The target is S-adenosylmethionine decarboxylase proenzyme from the TACK group.

Target sequence: MGGEIRIVQLGKHLLVELFGCKPEIIDNEKFLEKILVEGLLEAGSKILGKFFYKFQPQGVTGVIAIAESHLTIHTWPEKGYAALDIFTCGSRMDPWKVYKRIIGEIKPNAAKVLELGRGPLTKPKIVEEILVR

Starting minibinder sequence: NREEKEERVQEASEEFNEKFMEKFKELLEKYGGDGNYSEEDKKKIAEELFEYEMKLVEEVLELYNS

A model of the two together, with the target as the first chain:
Amino acid sequence: MGGEIRIVQLGKHLLVELFGCKPEIIDNEKFLEKILVEGLLEAGSKILGKFFYKFQPQGVTGVIAIAESHLTIHTWPEKGYAALDIFTCGSRMDPWKVYKRIIGEIKPNAAKVLELGRGPLTKPKIVEEILVR
Amino acid sequence: NREEKEERVQEASEEFNEKFMEKFKELLEKYGGDGNYSEEDKKKIAEELFEYEMKLVEEVLELYNS
Repeated sequence: MGGEIRIVQLGKHLLVELFGCKPEIIDNEKFLEKILVEGLLEAGSKILGKFFYKFQPQGVTGVIAIAESHLTIHTWPEKGYAALDIFTCGSRMDPWKVYKRIIGEIKPNAAKVLELGRGPLTKPKIVEEILVR
Repeated sequence: NREEKEERVQEASEEFNEKFMEKFKELLEKYGGDGNYSEEDKKKIAEELFEYEMKLVEEVLELYNS
């Protein structure tokens, strides 16, 4: 077999955990929708649909559909914790730009990020990052 | 072997995106289809999405940690 030649779509998937978030920030459905939409638009995404729900007594679940992918957020204000899932397809949108915008707005005390994706030569690449303030 | 594990994790992640988006579309159509949802329907959608996504995340993480 001569080297593979199939077109390989470069995609990235960030599994993000945020710790030490201010409860009032991650319980604010409208704020979360705003910063997530802005982050995606700044990164060059086209938003196809949004769904956000505010639980009682607290907690937010949100989904934003983008071309060929999505972003989700689930929050536990009582724990100061949020989980995000940022999946992208193609090389034009860098999910780390979205992540950095979100970190700047929510300002958690710590974050753990697992990047799943393919490297430059189509090899799988898994990267783990931990941020502490 | 490590390369095979990383390939399986990547494949699961790609399938995750497809499965989640199909489920999301199915739930939106099931409860309204045009974006007009009662508060009860929105709650059900959110609950089902959360449960479904957690299962997908668990699948990816189990492969990653295996």

All structures and binding effects here, however plausible, are computed rather than measured.

The first variant combines F16R and N17T in the binder's first helix, and it comes out behind in the prediction. Phe16 rests against target His13, whereas arginine finds no lasting partner. Thr17 keeps Asn17's contacts with target His70 and Phe87 and reaches Arg118, but loses the hydrogen bond to His70. Either loss could be responsible, and the starting design remains the parent.

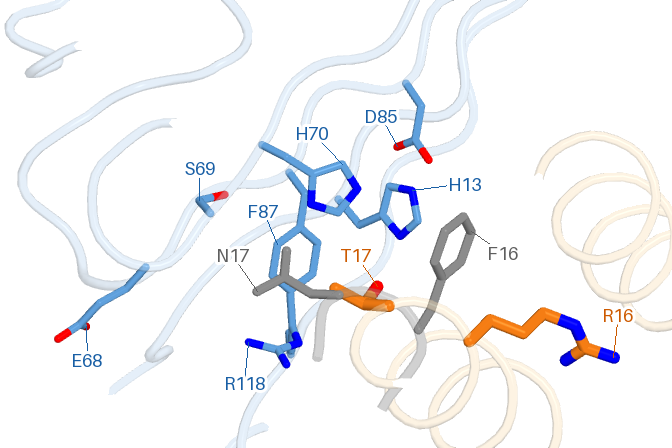
F16R and N17T near target His13, His70 and Phe87, with old side chains in gray, new ones in orange and target residues in blue. These views use one predicted model apiece and draw its polar contacts as dashes; the text goes by what most predictions agree on, which may be fewer bonds.

S13N, in the first helix, together with V60W, in the second, is expected to hurt. Ser13 donates or accepts a hydrogen bond with target His13 and lies against Leu116, while asparagine only grazes its surroundings. Tryptophan presses on those same two target residues, where Val60 just brushed Leu116. The binder shifts, and its Glu6 and Val9 leave target Ile126. Two larger side chains may be more than this patch can accommodate.

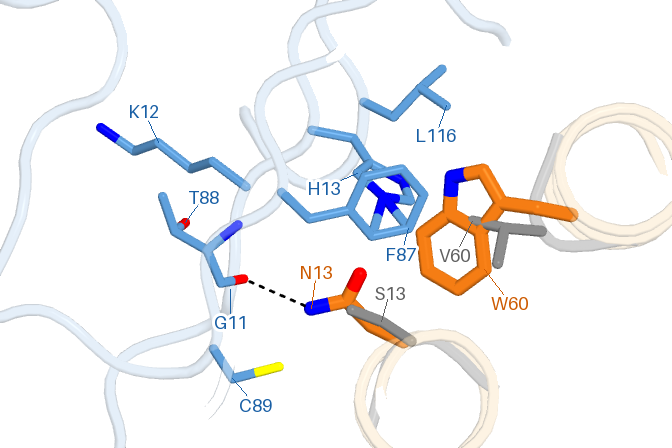
S13N and V60W near target His13 and Leu116, with the old binder overlaid on the new pose.

A variant with K42Q and Y64F, both in the second helix, is inferior by the score. Gln42 stays against target Phe51 and Tyr53, as lysine did. Phe64 keeps target Leu114 and Ile126 and adds Pro124. Elsewhere, binder Glu39 gains a hydrogen bond to target Tyr53, but the first helix loses contacts with target Ile126 and Gly117. That loosening may outweigh the gains, though it cannot be assigned to either change.

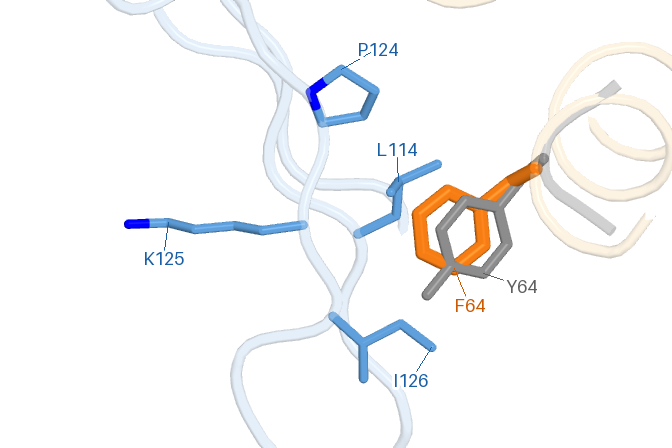
Y64F beside target Leu114, Pro124 and Ile126, with the old binder overlaid on the new pose.

Pairing N17I with A46W puts the design far behind in the prediction. The complex can no longer be placed reliably, so the new contacts are unknown. In the parent, Ala46 of the second helix nestles among target Phe51, Tyr53, Phe55 and Thr61, where tryptophan probably has no room. Isoleucine also cannot make Asn17's side-chain hydrogen bond to target His70, so both changes are suspect.

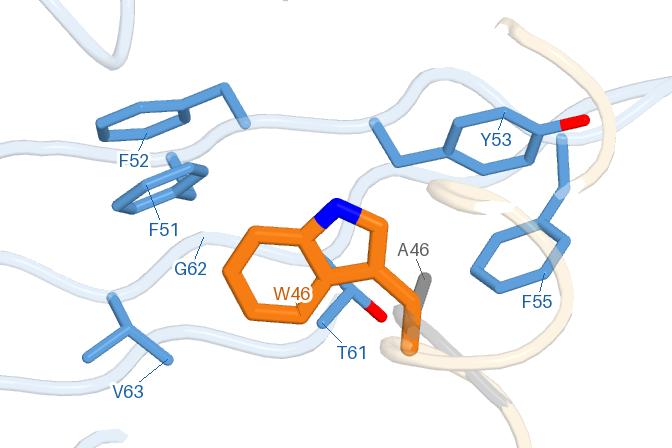
A46W among target Phe51, Tyr53, Phe55 and Thr61.

F50L, alone in the second helix, comes out ahead in the prediction. Leucine touches target His74 and Trp76 just as phenylalanine did, and binder Phe16 picks up a contact with target Asp85. A smaller side chain may let the helices settle more comfortably on the target's strands, although the contacts change too little to be sure. This variant becomes the parent.

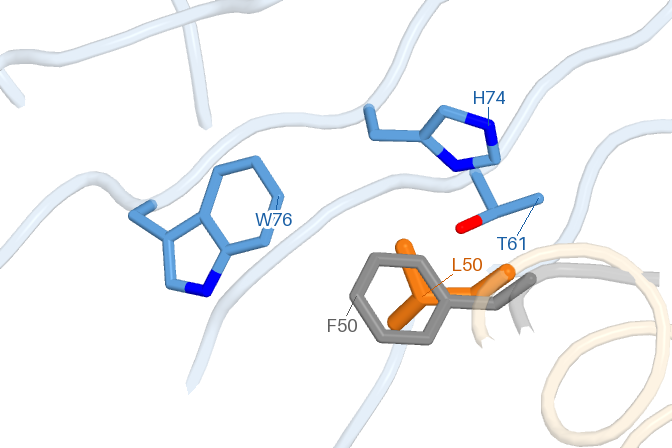
F50L next to target His74 and Trp76.

Q10R, in the first helix, leaves the score about level. In this parent, Gln10 leans on target Pro124; arginine instead forms a hydrogen bond with the backbone of target Thr122. One modest contact seems to have been traded for another, and Gln10 stays.

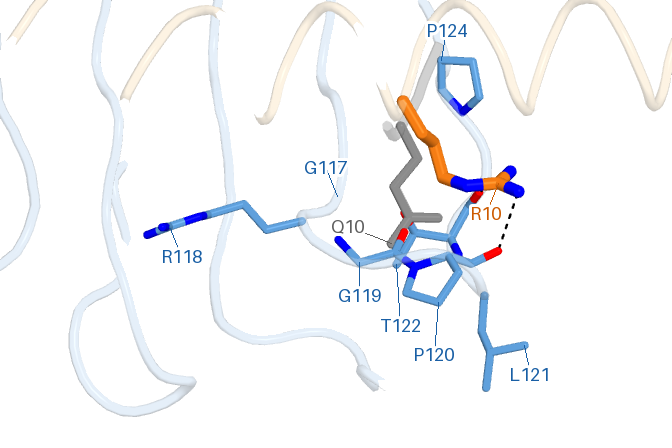
Q10R near target Thr122 and Pro124.

A46L is expected to hurt badly. Leucine keeps target Phe51, Tyr53 and Thr61 and reaches Phe52 and Val63, but gives up Phe55. Its neighbors rearrange: binder Phe24 and Leu49 lose target Phe51, which binder Leu28 and Tyr37 now touch, and binder Lys42 loses target Tyr53. The likely reading is that extra bulk wedges apart surfaces that alanine lets meet closely.

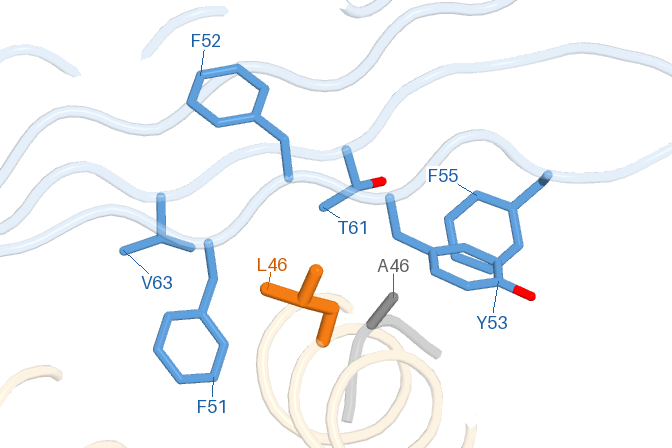
A46L among target Phe51, Tyr53, Phe55 and Val63.

The variant carrying Q10F and V57T is superior by the score. Where Gln10 touched only target Pro124, phenylalanine also covers Leu116, Gly117 and Arg118. In the second helix, threonine has much the same shape as Val57 and keeps its contact with target Leu15. Broader nonpolar contact at position 10 is a plausible source of the gain, but neither change is tested alone. Both pass into the new parent.

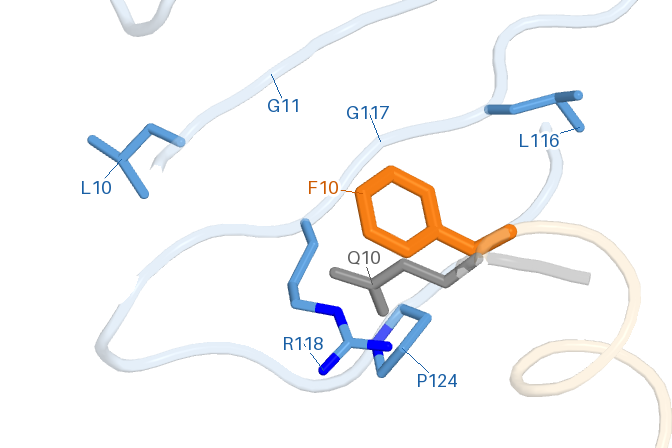
Q10F against target Leu116, Gly117, Arg118 and Pro124.

With L50N and M54Q, both in the second helix, the prediction hardly moves. Asn50 retains leucine's contacts with target His74 and Trp76 and adds hydrogen bonds to Thr61 and His74. Gln54 lies against target Trp76, as methionine did. The new bonds may only repay the cost of taking polar groups out of water. The parent keeps Leu50 and Met54.

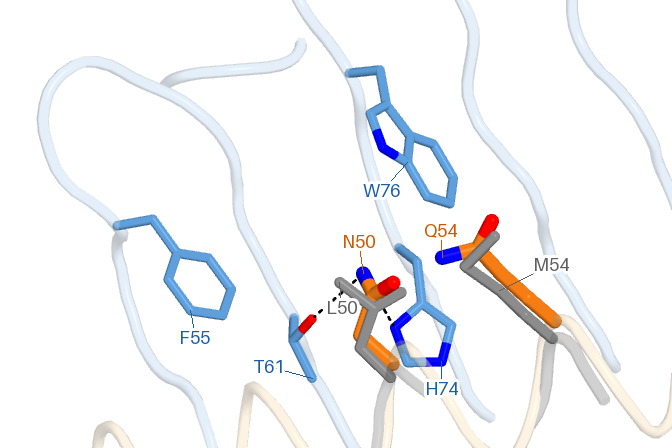
L50N and M54Q beside target Thr61, His74 and Trp76.

E7D with K43R is expected neither to help nor to hurt. In the first helix, the shorter aspartate preserves Glu7's salt bridge to target Arg118. In the second, arginine takes over Lys43's contact with target Tyr53. Each change conserves both charge and partner, which probably explains the tie, and neither is kept.

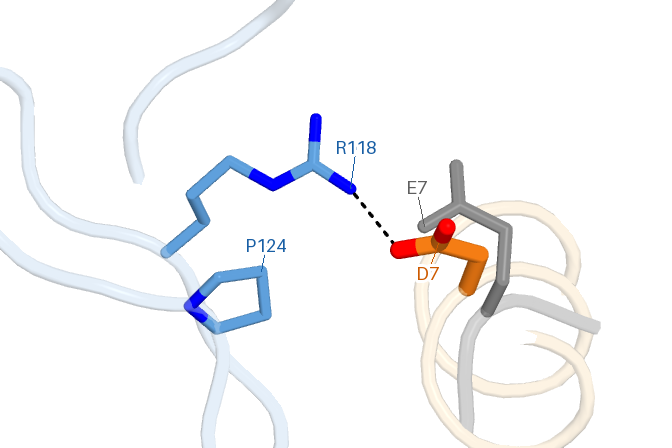
E7D near target Arg118.

A46M proves far inferior by the score. Methionine touches target Phe51, Tyr53, Thr61 and Gly62, but loses alanine's contact with Phe55. Binder Tyr37 moves onto target Phe51 as binder Leu49 leaves it, and farther along the helix Leu61 parts from target Leu15. Even a flexible side chain appears too large here, and the disturbance spreads well beyond the site.

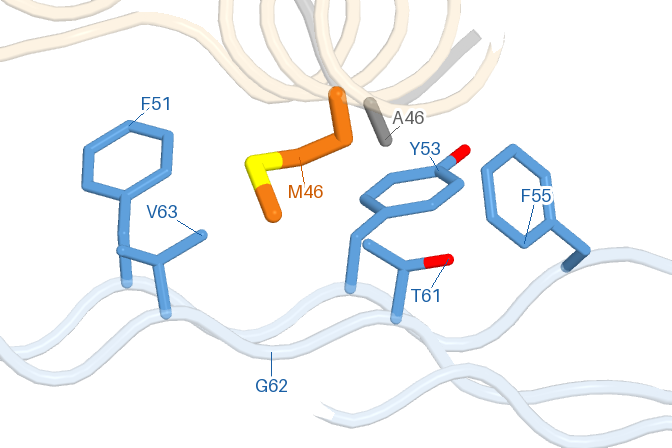
A46M among target Phe51, Tyr53, Phe55 and Thr61.

Together, K42P and A46V are expected to do severe harm. No dependable model of the complex emerges to show what replaces the contacts of Lys42 and Ala46 with target Phe51 and Tyr53. Proline lacks the backbone NH that helps hold a helix together, and valine adds branching where larger residues have already fared poorly. Either could disrupt this part of the interface.

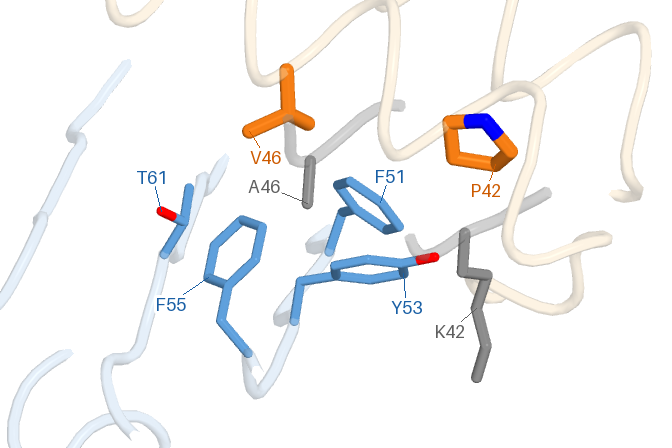
K42P and A46V near target Phe51, Tyr53 and Phe55.

N17F on its own falls behind the parent in the prediction. The ring lies against target Ser69, His70 and Phe87, but cannot replace asparagine's hydrogen bond to His70. Binder Phe16 also loses target Phe87, and binder Leu61 loses target Leu15. Along with the earlier threonine and isoleucine variants, this suggests that the position needs a polar group of the right reach more than added nonpolar surface.

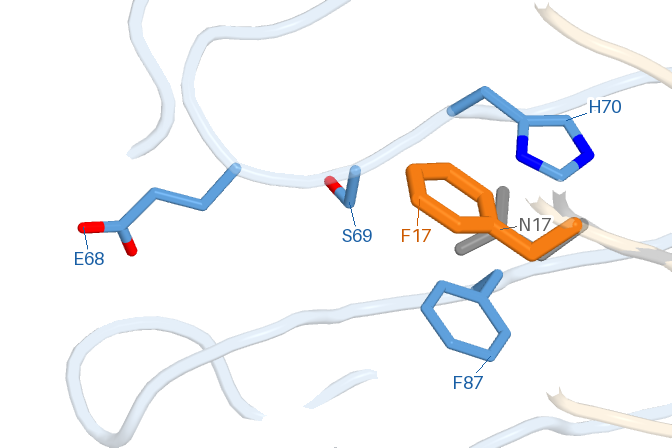
N17F beside target Ser69, His70 and Phe87.

E11F, in the first helix, makes no real difference to the score. Glu11 only skims target Arg118, and phenylalanine makes no persistent contact with the target. The position seems to lie outside the working interface, so Glu11 remains.

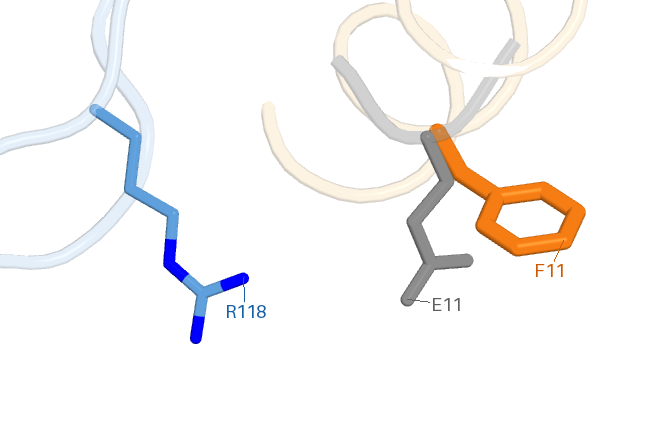
E11F in the vicinity of target Arg118.

Combining F10V and E53D is expected to help. Val10 keeps phenylalanine's contacts with target Gly117, Arg118 and Pro124 and exchanges Leu116 for Ile126; binder Val9 also leaves target Leu116. In the second helix, Asp53 retains Glu53's hydrogen bonds to target Thr72 and His74, with less contact against Thr72, and it still sits near the like charge of target Asp85. Shorter side chains may fit more snugly, but the contacts do not clearly explain the gain or say which change supplies it. This variant becomes the parent.

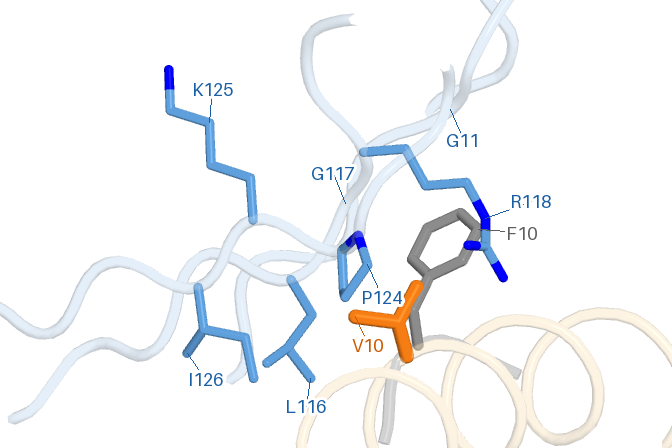
F10V near target Gly117, Arg118, Pro124 and Ile126.

E14D, in the first helix, comes out roughly even in the prediction. Aspartate forms the same salt bridge to target Arg118 as Glu14. The long, flexible arginine can presumably meet either acid, and the parent keeps glutamate.

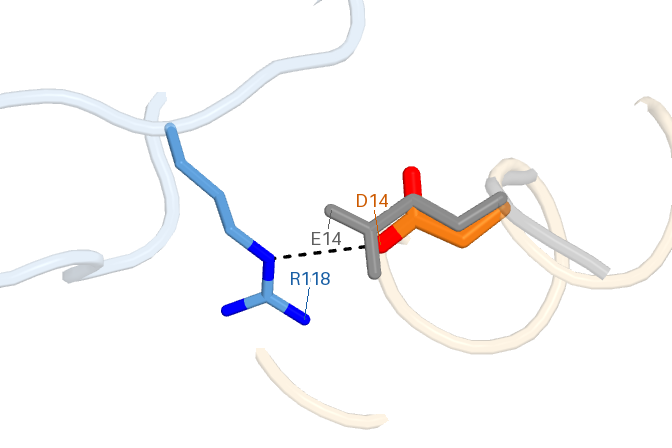
E14D near target Arg118.

The best design overall is the last parent, which differs from the start by Q10V, F50L, E53D and V57T. It comes out far ahead of the starting design in the prediction, and its interface is modelled with confidence.

Final sequence: NREEKEERVVEASEEFNEKFMEKFKELLEKYGGDGNYSEEDKKKIAEELLEYDMKLTEEVLELYNS

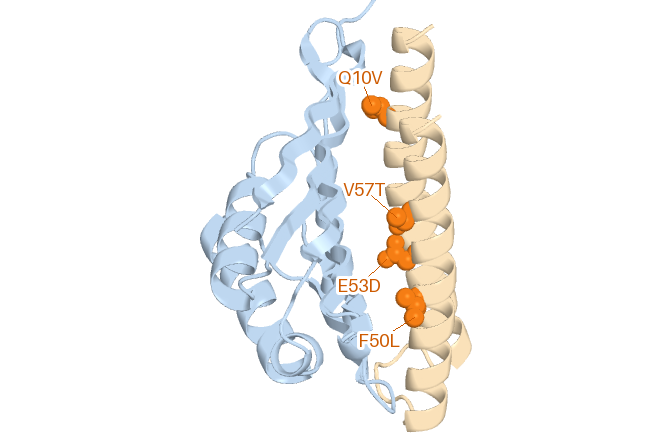
The final complex, with the target in pale blue, the binder in pale orange and side chains that differ from the start as orange spheres.

The predictions favor two helices lying close against the target's strands. The clearest preference is for a small residue at binder position 46, where alanine fits against target Phe51, Tyr53 and Phe55. Leucine and methionine are each heavily penalized there, as are pairs of changes that include valine or tryptophan. Around it, binder Phe20, Phe24, Ile45 and Leu49 cover the nonpolar patch formed by target Phe51 and Val63. At position 50, leucine is favored over phenylalanine against target His74 and Trp76, and asparagine is tolerated when paired with Gln54.

In the middle of the interface, the favored design uses compact polar side chains to meet the target's histidines: Ser13 bonds to target His13, Asn17 to Ser69 and His70, and Asp53 to Thr72 and His74. Binder Phe16 lies alongside on target His13 and Phe87, and Thr57 touches target Leu15.

Toward the target's C-terminal end, the predictions favor a nonpolar residue at binder position 10, with valine in the best combination. Binder Tyr64 lies on target Leu114 and Ile126 and forms a hydrogen bond with Glu128. Acids at binder positions 7 and 14 pair with target Arg118, and either length seems to serve. The things to avoid are bulk at position 46, loss of the hydrogen bond at position 17, enlarging positions 13 and 60 together, and probably proline at position 42.